Designing an antibody Fv against THEM4

The target is acyl-coenzyme A thioesterase THEM4 from Gordonia amarae: MELGGAYEGPAGLVHGGMLAAVFDQALGRACENAKVPGMTGTLSIRYRQGTKLGKVHVEAWLDRIEGVKAFAKAEVSTSDGVCAEAEGVFIMPKWARGLLTEKLLGTIGD

The starting heavy (HC) and light (LC) chains, each numbered sequentially: VH: QVQLVQSGAEVKKPGSSVKVSCKTSGGDISYYNVNWVRQAPGQGPEWMGRVNLSNGRTNYAQKFQGRITITADKSTSTAYMELSSLTSEDTAIYYCARLSIIKTDNALDYWGQGTLVTVSS VL: QSVLTQPPSASGTPGQRVTISCSGSSSITDDSVINWYQHLPGTAPKLLMSSDDYRASGVPARFSGSKSGTSASLAISGLRSEDEADYYCASWDRSLDSRVFGGGTKLTVL

Modelled complex:
């Protein structure tokens, strides 16, 4: 994705708060793509280095589910390597918990 | 039926490396994490690391960081675990085990048959 | 690293009830799930209990599990000679970003 000057915090770098918004959206989408609905309970970010404005690569994936909590992870990188990492904990709403159990017992691969 | 089939037993010298394969079949590999667990004689199981078969992402136990490489070949549904700088303390049965990341139990529900790796001079 | 602590051995006679404990102050939390594995010598480990108290497919109802605080328990009622095996608890330790196993309990049926 392309992050231009509207995302700027420190000169030439993406603002840390804007990275948090990018992470929250990417982590939530990873859960949705795996058909594991949930609302953000926590978002934890580790900033390793500044993220230069311009082309950034964002990757997010579902890591594991433990009960009603889905754990997703994400990375933001540039040509300079990994700039930040995140973990999101997503809480499944009550209406989805029965559906997810049915998916595990009947319709998801196994 | 989900199955995990591992490569055969190996005898290695100290200082060398071993690479064990784990071919998975059955199920939807888009949600598989393959975990590697070893068990040395007289000891409990020891988790070594894992790989997501879909995206190749890995986690390694701190004890093995720097000596272990776990990889995935999505086209053959196969995971590999390579352990370098072997010592006699690495003599163990090495297991691969599957986890489906969309199951709520985070459990290793299917296991390979095990690969005996013997390190001796 | 954090280790789940189990008694090294347990024993009972046929028909009795045996309980195997598992404790770990950092690895057993309200947010984690505890799994139990049965290991018969010469075979691969087998998932016995998942999500603290859910029996895996084909596991007899005489097996049960529980979790409270930083401890978990596996109980076997109506003990049978075929229950003689090694039993391991396991969890994901979030602080280590790792799966952890207990040291195991060798169950002897007298």
């Amino acid at each position: 994705m392309e992050l231009g000057g509207a995302y700027e915090g420190p000169a030439g770098l993406v603002h840390g708060g804007m990275l948090a918004a990018v992470f929250d959206q990417a982590l939530g989408r990873a859960c949705e793509n795996a058909k594991v609905p949930g609302m953000t309970g926590t978002l934890s970010i580790r900033y390793r280095q500044g993220t230069k404005l311009g082309k950034v690569h964002v990757e997010a994936w579902l890591d594991r589910i433990e009960g009603v909590k889905a754990f997703a992870k994400a990375e933001v990188s540039t040509s300079d390597g990994v700039c930040a990492e995140a973990e999101g904990v997503f809480i499944m709403p009550k209406w989805a918990r029965g559906l997810l159990t049915e998916k595990l017992l009947g319709t998801i691969g196994d | 039926q989900v199955q995990l089939v591992q490569s055969g037993a190996e005898v290695k010298k100290p200082g060398s490396s071993v690479k064990v394969s784990c071919k998975t079949s059955g199920g939807d590999i888009s949600y598989y994490n393959v975990n590697w667990v070893r068990q040395a004689p007289g000891q409990g199981p020891e988790w070594m690391g894992r790989v997501n078969l879909s995206n190749g992402r890995t986690n390694y136990a701190q004890k093995f960081q720097g000596r272990i490489t776990i990889t995935a070949d999505k086209s053959t549904s196969t995971a590999y675990m390579e352990l370098s700088s072997l010592t006699s303390e690495d003599t163990a049965i090495y297991y691969c085990a599957r986890l489906s990341i969309i199951k709520t139990d985070n459990a290793l529900d299917y296991w390979g048959q095990g690969t005996l790796v013997t390190v001796s001079s | 690293q954090s280790v789940l602590t189990q008694p090294p051995s347990a024993s009972g006679t046929p028909g009795q009830r045996v309980t195997i404990s598992c404790s770990g102050s950092s690895s057993i939390t309200d947010d984690s799930v505890i799994n139990w594995y049965q290991h018969l010598p010469g075979t691969a480990p087998k998932l016995l209990m998942s999500s603290d108290d859910y029996r895996a497919s084909g596991v007899p109802a005489r097996f049960s599990g529980s979790k409270s605080g930083t401890s978990a328990s596996l109980a076997i009622s109506g003990l049978r000679s075929e229950d003689e095996a090694d039993y391991y608890c396991a969890s994901w330790d979030r602080s280590l970003d790792s799966r952890v196993f207990g040291g195991g309990t060798k169950l002897t049926v007298l």

All structures and binding outcomes here are computed predictions, not measurements.

1. The starting design is the first template, and its LC S32 grazes target E66. Does LC S32→Y give firmer predicted binding? Result: No, far weaker. No reliable pose emerges, so the cause is uncertain, but a bulky ring may not fit here.

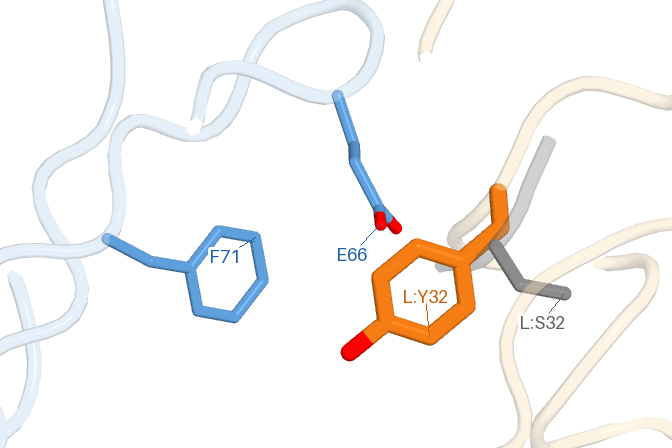
LC S32→Y near target E66 and F71, with the old side chain gray, the new one orange and target residues blue. Dashes in these pictures mark polar contacts in a single prediction; the discussion ignores those that don't recur across predictions.

2. HC Y31 rests against target A34, HC I101 against target L62 and D63, and HC D109 has no lasting contact. Does HC Y31→F/I101→L/D109→E undermine predicted binding? Result: No, it keeps pace, and the template stays. HC F31 still meets A34, but HC L101 loses its partners. The pose shifts, and gains such as a salt bridge from LC D53 to target R97 may offset losses such as the backbone hydrogen bond from HC T104 to target G67.

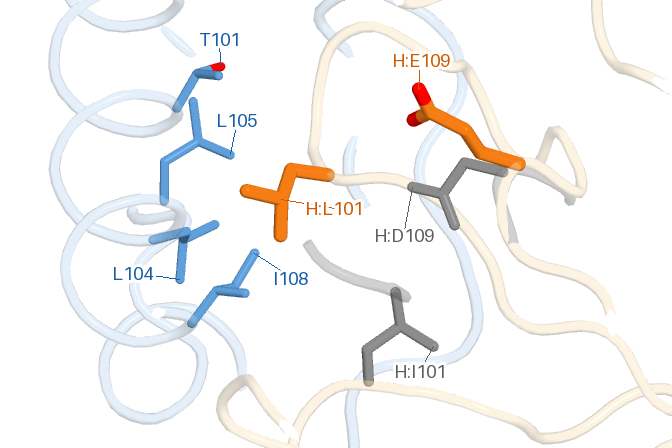
HC I101→L/D109→E with target T101, L104, L105 and I108, the old binder laid onto the new pose.

3. HC D28 brushes target G109. HC T104 lies against target I65, G67 and L104, bonding to G67 backbone to backbone. LC D97 forms a salt bridge with target K73, near the like-charged D63. Where does HC D28→Y/T104→N with LC D97→Y stand in predicted binding? Result: Far behind the template, with no dependable pose. Losing the acid opposite K73 could matter, but the mutations cannot be separated.

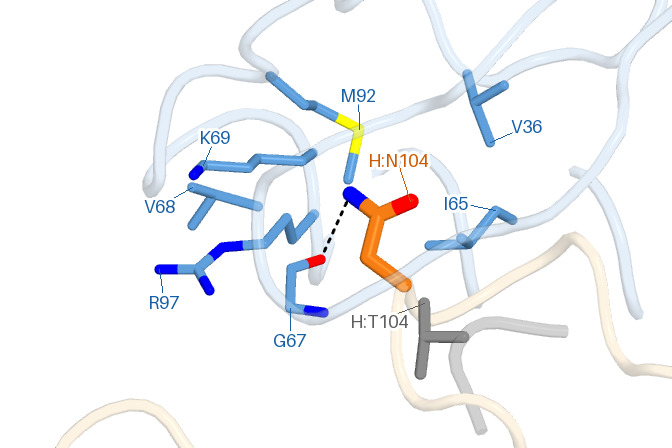
HC T104→N near target I65, G67 and K69.

4. HC K103 and D105 skim target I65, the lysine also reaching L104. LC R94 lies on target F71 and pairs with E87, close to the like-charged R64. What does HC K103→V/D105→Y with LC R94→M do to complex formation? Result: It is predicted to be strongly disfavoured. The model settles on no pose, and any of these lost charges could contribute.

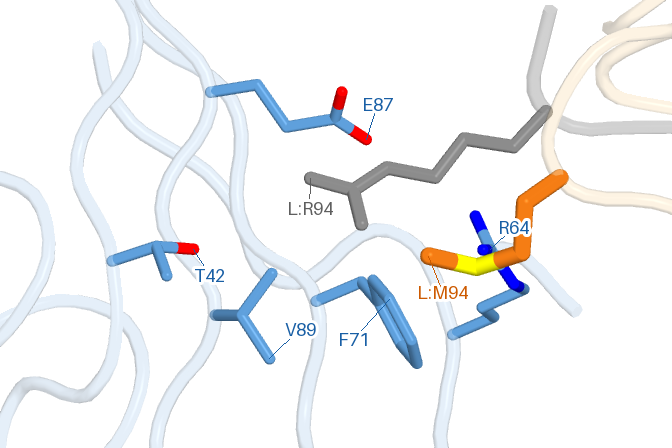
LC R94→M near target R64, F71 and E87.

5. Does LC R94→N alone, changing that same partner of target F71 and E87, tighten predicted binding? Result: No, it loosens it greatly, leaving no trustworthy pose. Short, neutral asparagine probably cannot both cover the ring and reach an acid.

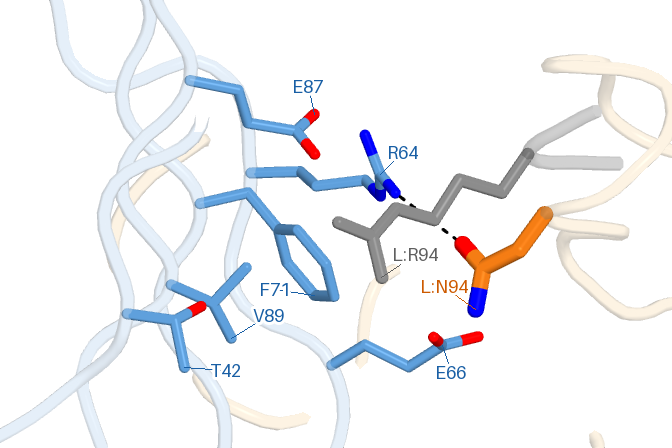
LC R94→N near target R64, E66, F71 and E87.

6. HC N55 lightly touches target E59 and W61, HC R98 grazes target G109 and D110, and LC W92 packs against target R64. Does HC N55→R/R98→H with LC W92→R undermine predicted binding? Result: Yes, severely, and no reliable pose remains. An arginine facing R64 may be repelled, though the other mutations could share the blame.

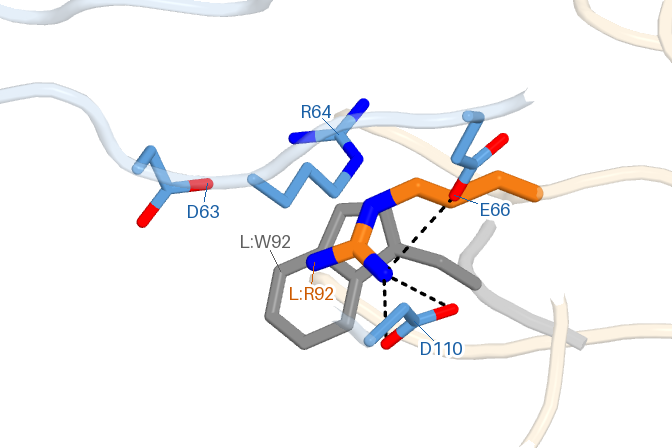
LC W92→R near target D63, R64 and E66.

7. HC R50 pairs with target D63, near the like-charged K73. HC R57 bridges to target E59 and E75 while lying on W61, and HC N106 meets target R64 and E66. Where does HC R50→K/R57→V/N106→Y stand in predicted binding? Result: Behind the template. In a different pose, HC K50 keeps the D63 salt bridge and adds a hydrogen bond to its backbone. HC V57 retains only W61 and HC Y106 disengages, losses that plausibly explain the drop.

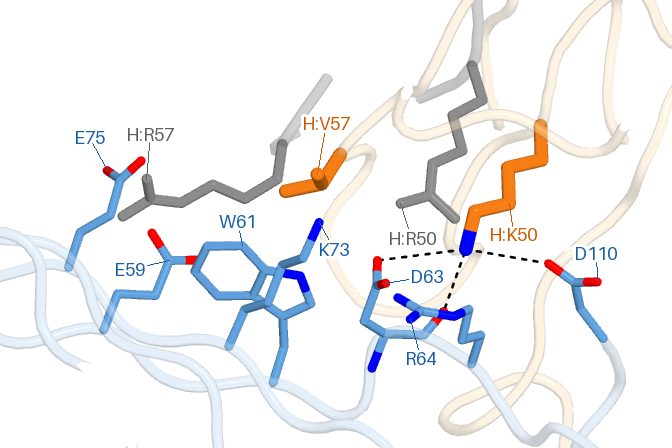
HC R50→K/R57→V with target E59, W61, D63, K73 and E75.

8. HC N33, in CDR-H1, makes only glancing contact with target D63. How does HC N33→T affect complex formation? Result: It is predicted to be favoured, and this design becomes the template. Threonine has no steady target contact, so the contacts do not explain the gain.

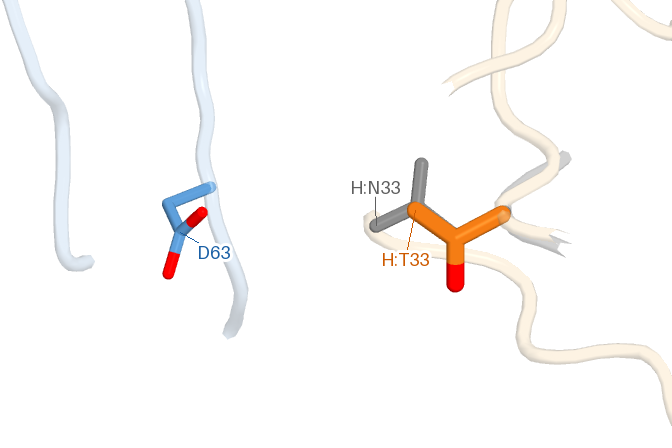
HC N33→T near target D63.

9. HC G27 skims target D110, LC D31 packs and pairs with target K69, and LC R94 still meets target F71 and E87. Does HC G27→S with LC D31→Y/R94→K give firmer predicted binding? Result: No, far weaker, without a dependable pose. Lysine preserves a positive charge, but the lost partner for K69 prevents judging it alone.

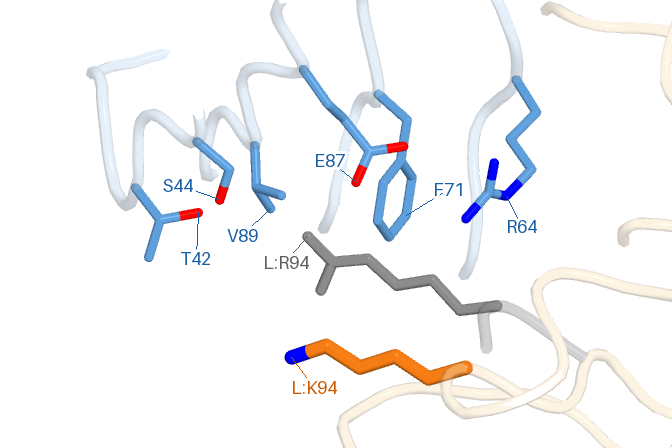
LC R94→K near target R64, F71 and E87.

10. HC D28 and L53 have no lasting target contact in this template, and HC D105 brushes target I65. Does HC D28→S/L53→P/D105→H undermine predicted binding? Result: No, it improves it, and all three mutations enter the template. HC S28 grazes target I108, G109 and D110, while HC P53 and H105 make no steady contact. As the pose shifts, HC I101 gains a backbone hydrogen bond with target I65, HC T104 packs against target G67, and HC N106 leaves target R64. Better seating of CDR-H3 may be the reason, though no single mutation can be credited.

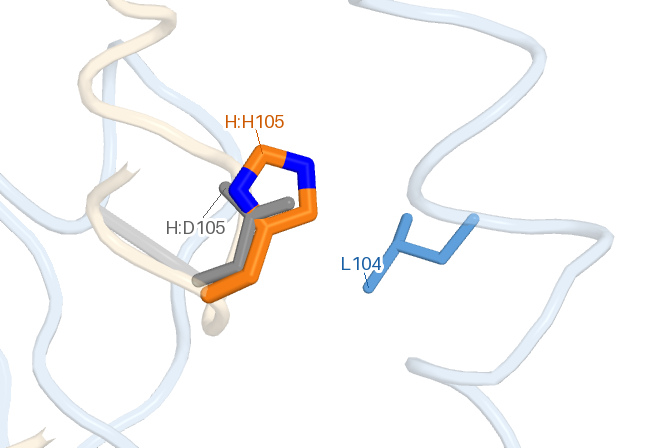
HC D105→H near target L104.

11. HC Y31 now hydrogen-bonds to the backbone of target N33 and rests on A34 and I108. HC G27 skims target D110, and LC D31 pairs with target K69. Where does HC G27→A/Y31→F with LC D31→L stand in predicted binding? Result: Far behind the template. HC F31 keeps only A34, while HC A27 and LC L31 lose contact. The missing salt bridge and hydroxyl are both suspects; phenylalanine was tolerated in design 2, but that template lacked the hydrogen bond to N33.

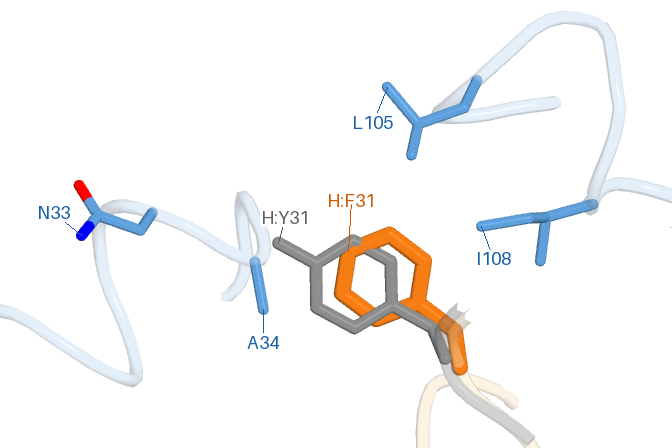
HC Y31→F with target N33, A34, L105 and I108.

12. HC Y31 holds target N33, A34 and I108, while HC N55 grazes target E59 and W61 and HC R57 engages E59, W61 and E75. What does HC Y31→F/N55→F/R57→Y do to complex formation? Result: It is predicted to be strongly disfavoured, with no settled pose. Rings cannot replace salt bridges, which may be part of the cost.

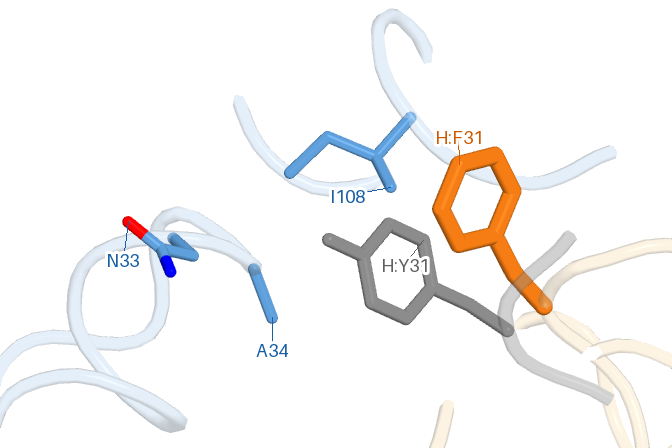
HC Y31→F with target N33, A34 and I108, the variant laid onto the earlier design's pose.

13. Does HC N55→T alone, at that light contact with target E59 and W61, tighten predicted binding? Result: No, it loosens it greatly. Threonine packs more closely against both, so the contacts do not explain the loss. Asparagine may support the shape of CDR-H2, consistent with the arginine and phenylalanine designs.

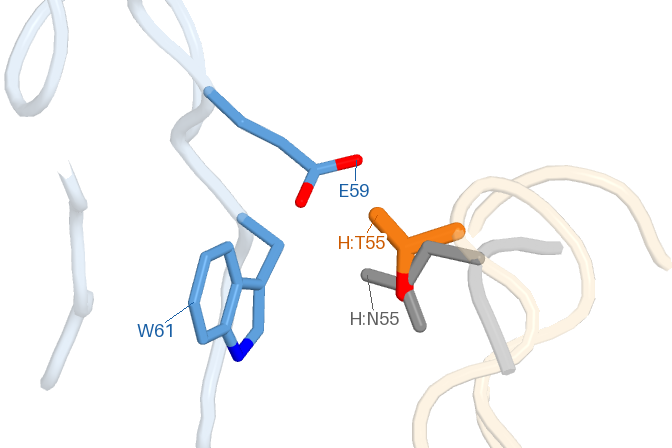
HC N55→T with target E59 and W61.

14. LC R94 now pairs with target E66 and lies on F71, near the like-charged R64 and K69. Does LC R94→W undermine predicted binding? Result: Yes, severely. Tryptophan makes no lasting contact, suggesting that bulk cannot replace arginine's reach and charge.

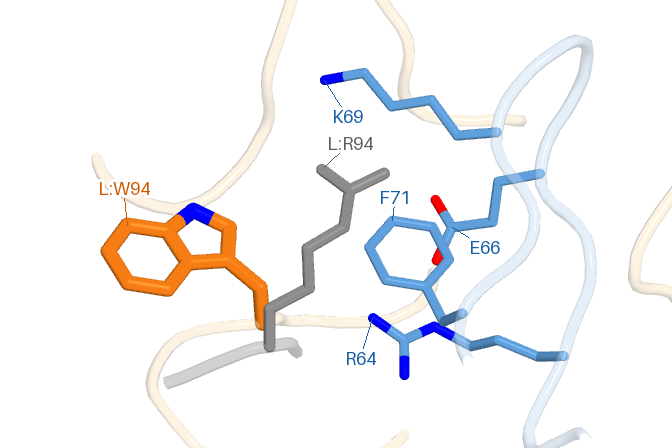
LC R94→W with target R64, E66, K69 and F71.

15. HC I102, in CDR-H3, nestles against target V36 and I108. Where does HC I102→L stand in predicted binding? Result: About level, so the template stays. Leucine keeps I108 but not V36, and HC N106 regains target R64. HC Y31 and I101 lose their hydrogen bonds to target N33 and I65, and I101 leaves D63, so these contacts appear individually dispensable.

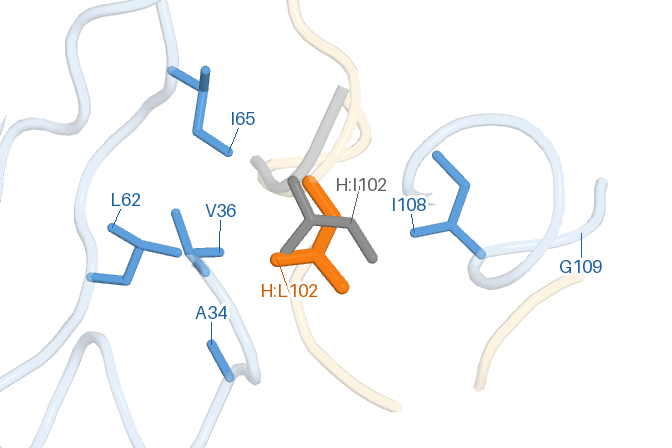
HC I102→L with target V36, I65 and I108.

16. HC K103 lightly touches target I65, L105 and D110. How does HC K103→Y affect complex formation? Result: It is predicted to be strongly disfavoured, with no reliable pose. The valine in design 4 also removed this charge, so lysine may matter more than its faint contacts suggest.

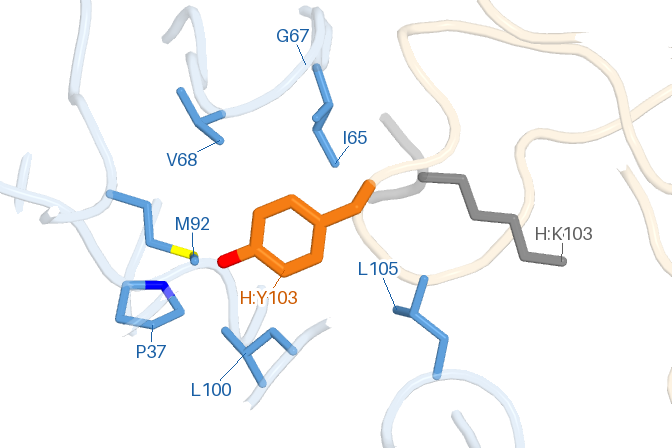
HC K103→Y near target I65, G67 and L105.

The best design overall is design 10, carrying HC D28→S/N33→T/L53→P/D105→H. It is predicted to bind far better than the start, with moderate confidence in its interface: VH: QVQLVQSGAEVKKPGSSVKVSCKTSGGSISYYTVNWVRQAPGQGPEWMGRVNPSNGRTNYAQKFQGRITITADKSTSTAYMELSSLTSEDTAIYYCARLSIIKTHNALDYWGQGTLVTVSS VL: QSVLTQPPSASGTPGQRVTISCSGSSSITDDSVINWYQHLPGTAPKLLMSSDDYRASGVPARFSGSKSGTSASLAISGLRSEDEADYYCASWDRSLDSRVFGGGTKLTVL

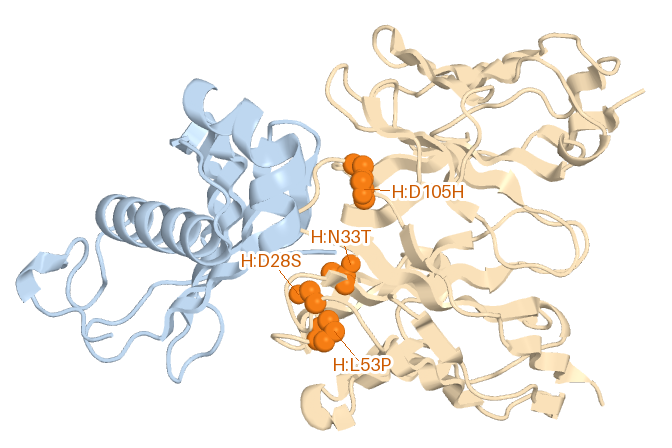
The final complex, with the target pale blue, the binder pale orange and side chains that differ from the start as orange spheres.

The predictions favor complementary charges along the target's strands: HC R57 for E59 and E75, a base at HC 50 for D63, LC D31 for K69 and LC D97 for K73. These positions changed only in combination, so their individual worth is uncertain. Single mutations more directly support keeping LC R94 on target F71 and a nearby acid, a small residue at LC 32, HC N55 and HC K103, and choosing threonine at HC 33.

For packing, the models favor aliphatic side chains at HC 101 and 102 against target L62, V36 and I108, with isoleucine or leucine serving at 102. HC T104 lies along target I65 and G67, HC Y31 covers target A34, and LC W92 covers target R64. The predicted gains come from residues with little direct contact, but such positions are not free to change: avoid tyrosine at LC 32 or HC 103, threonine at HC 55, and trading salt bridges for neutral bulk.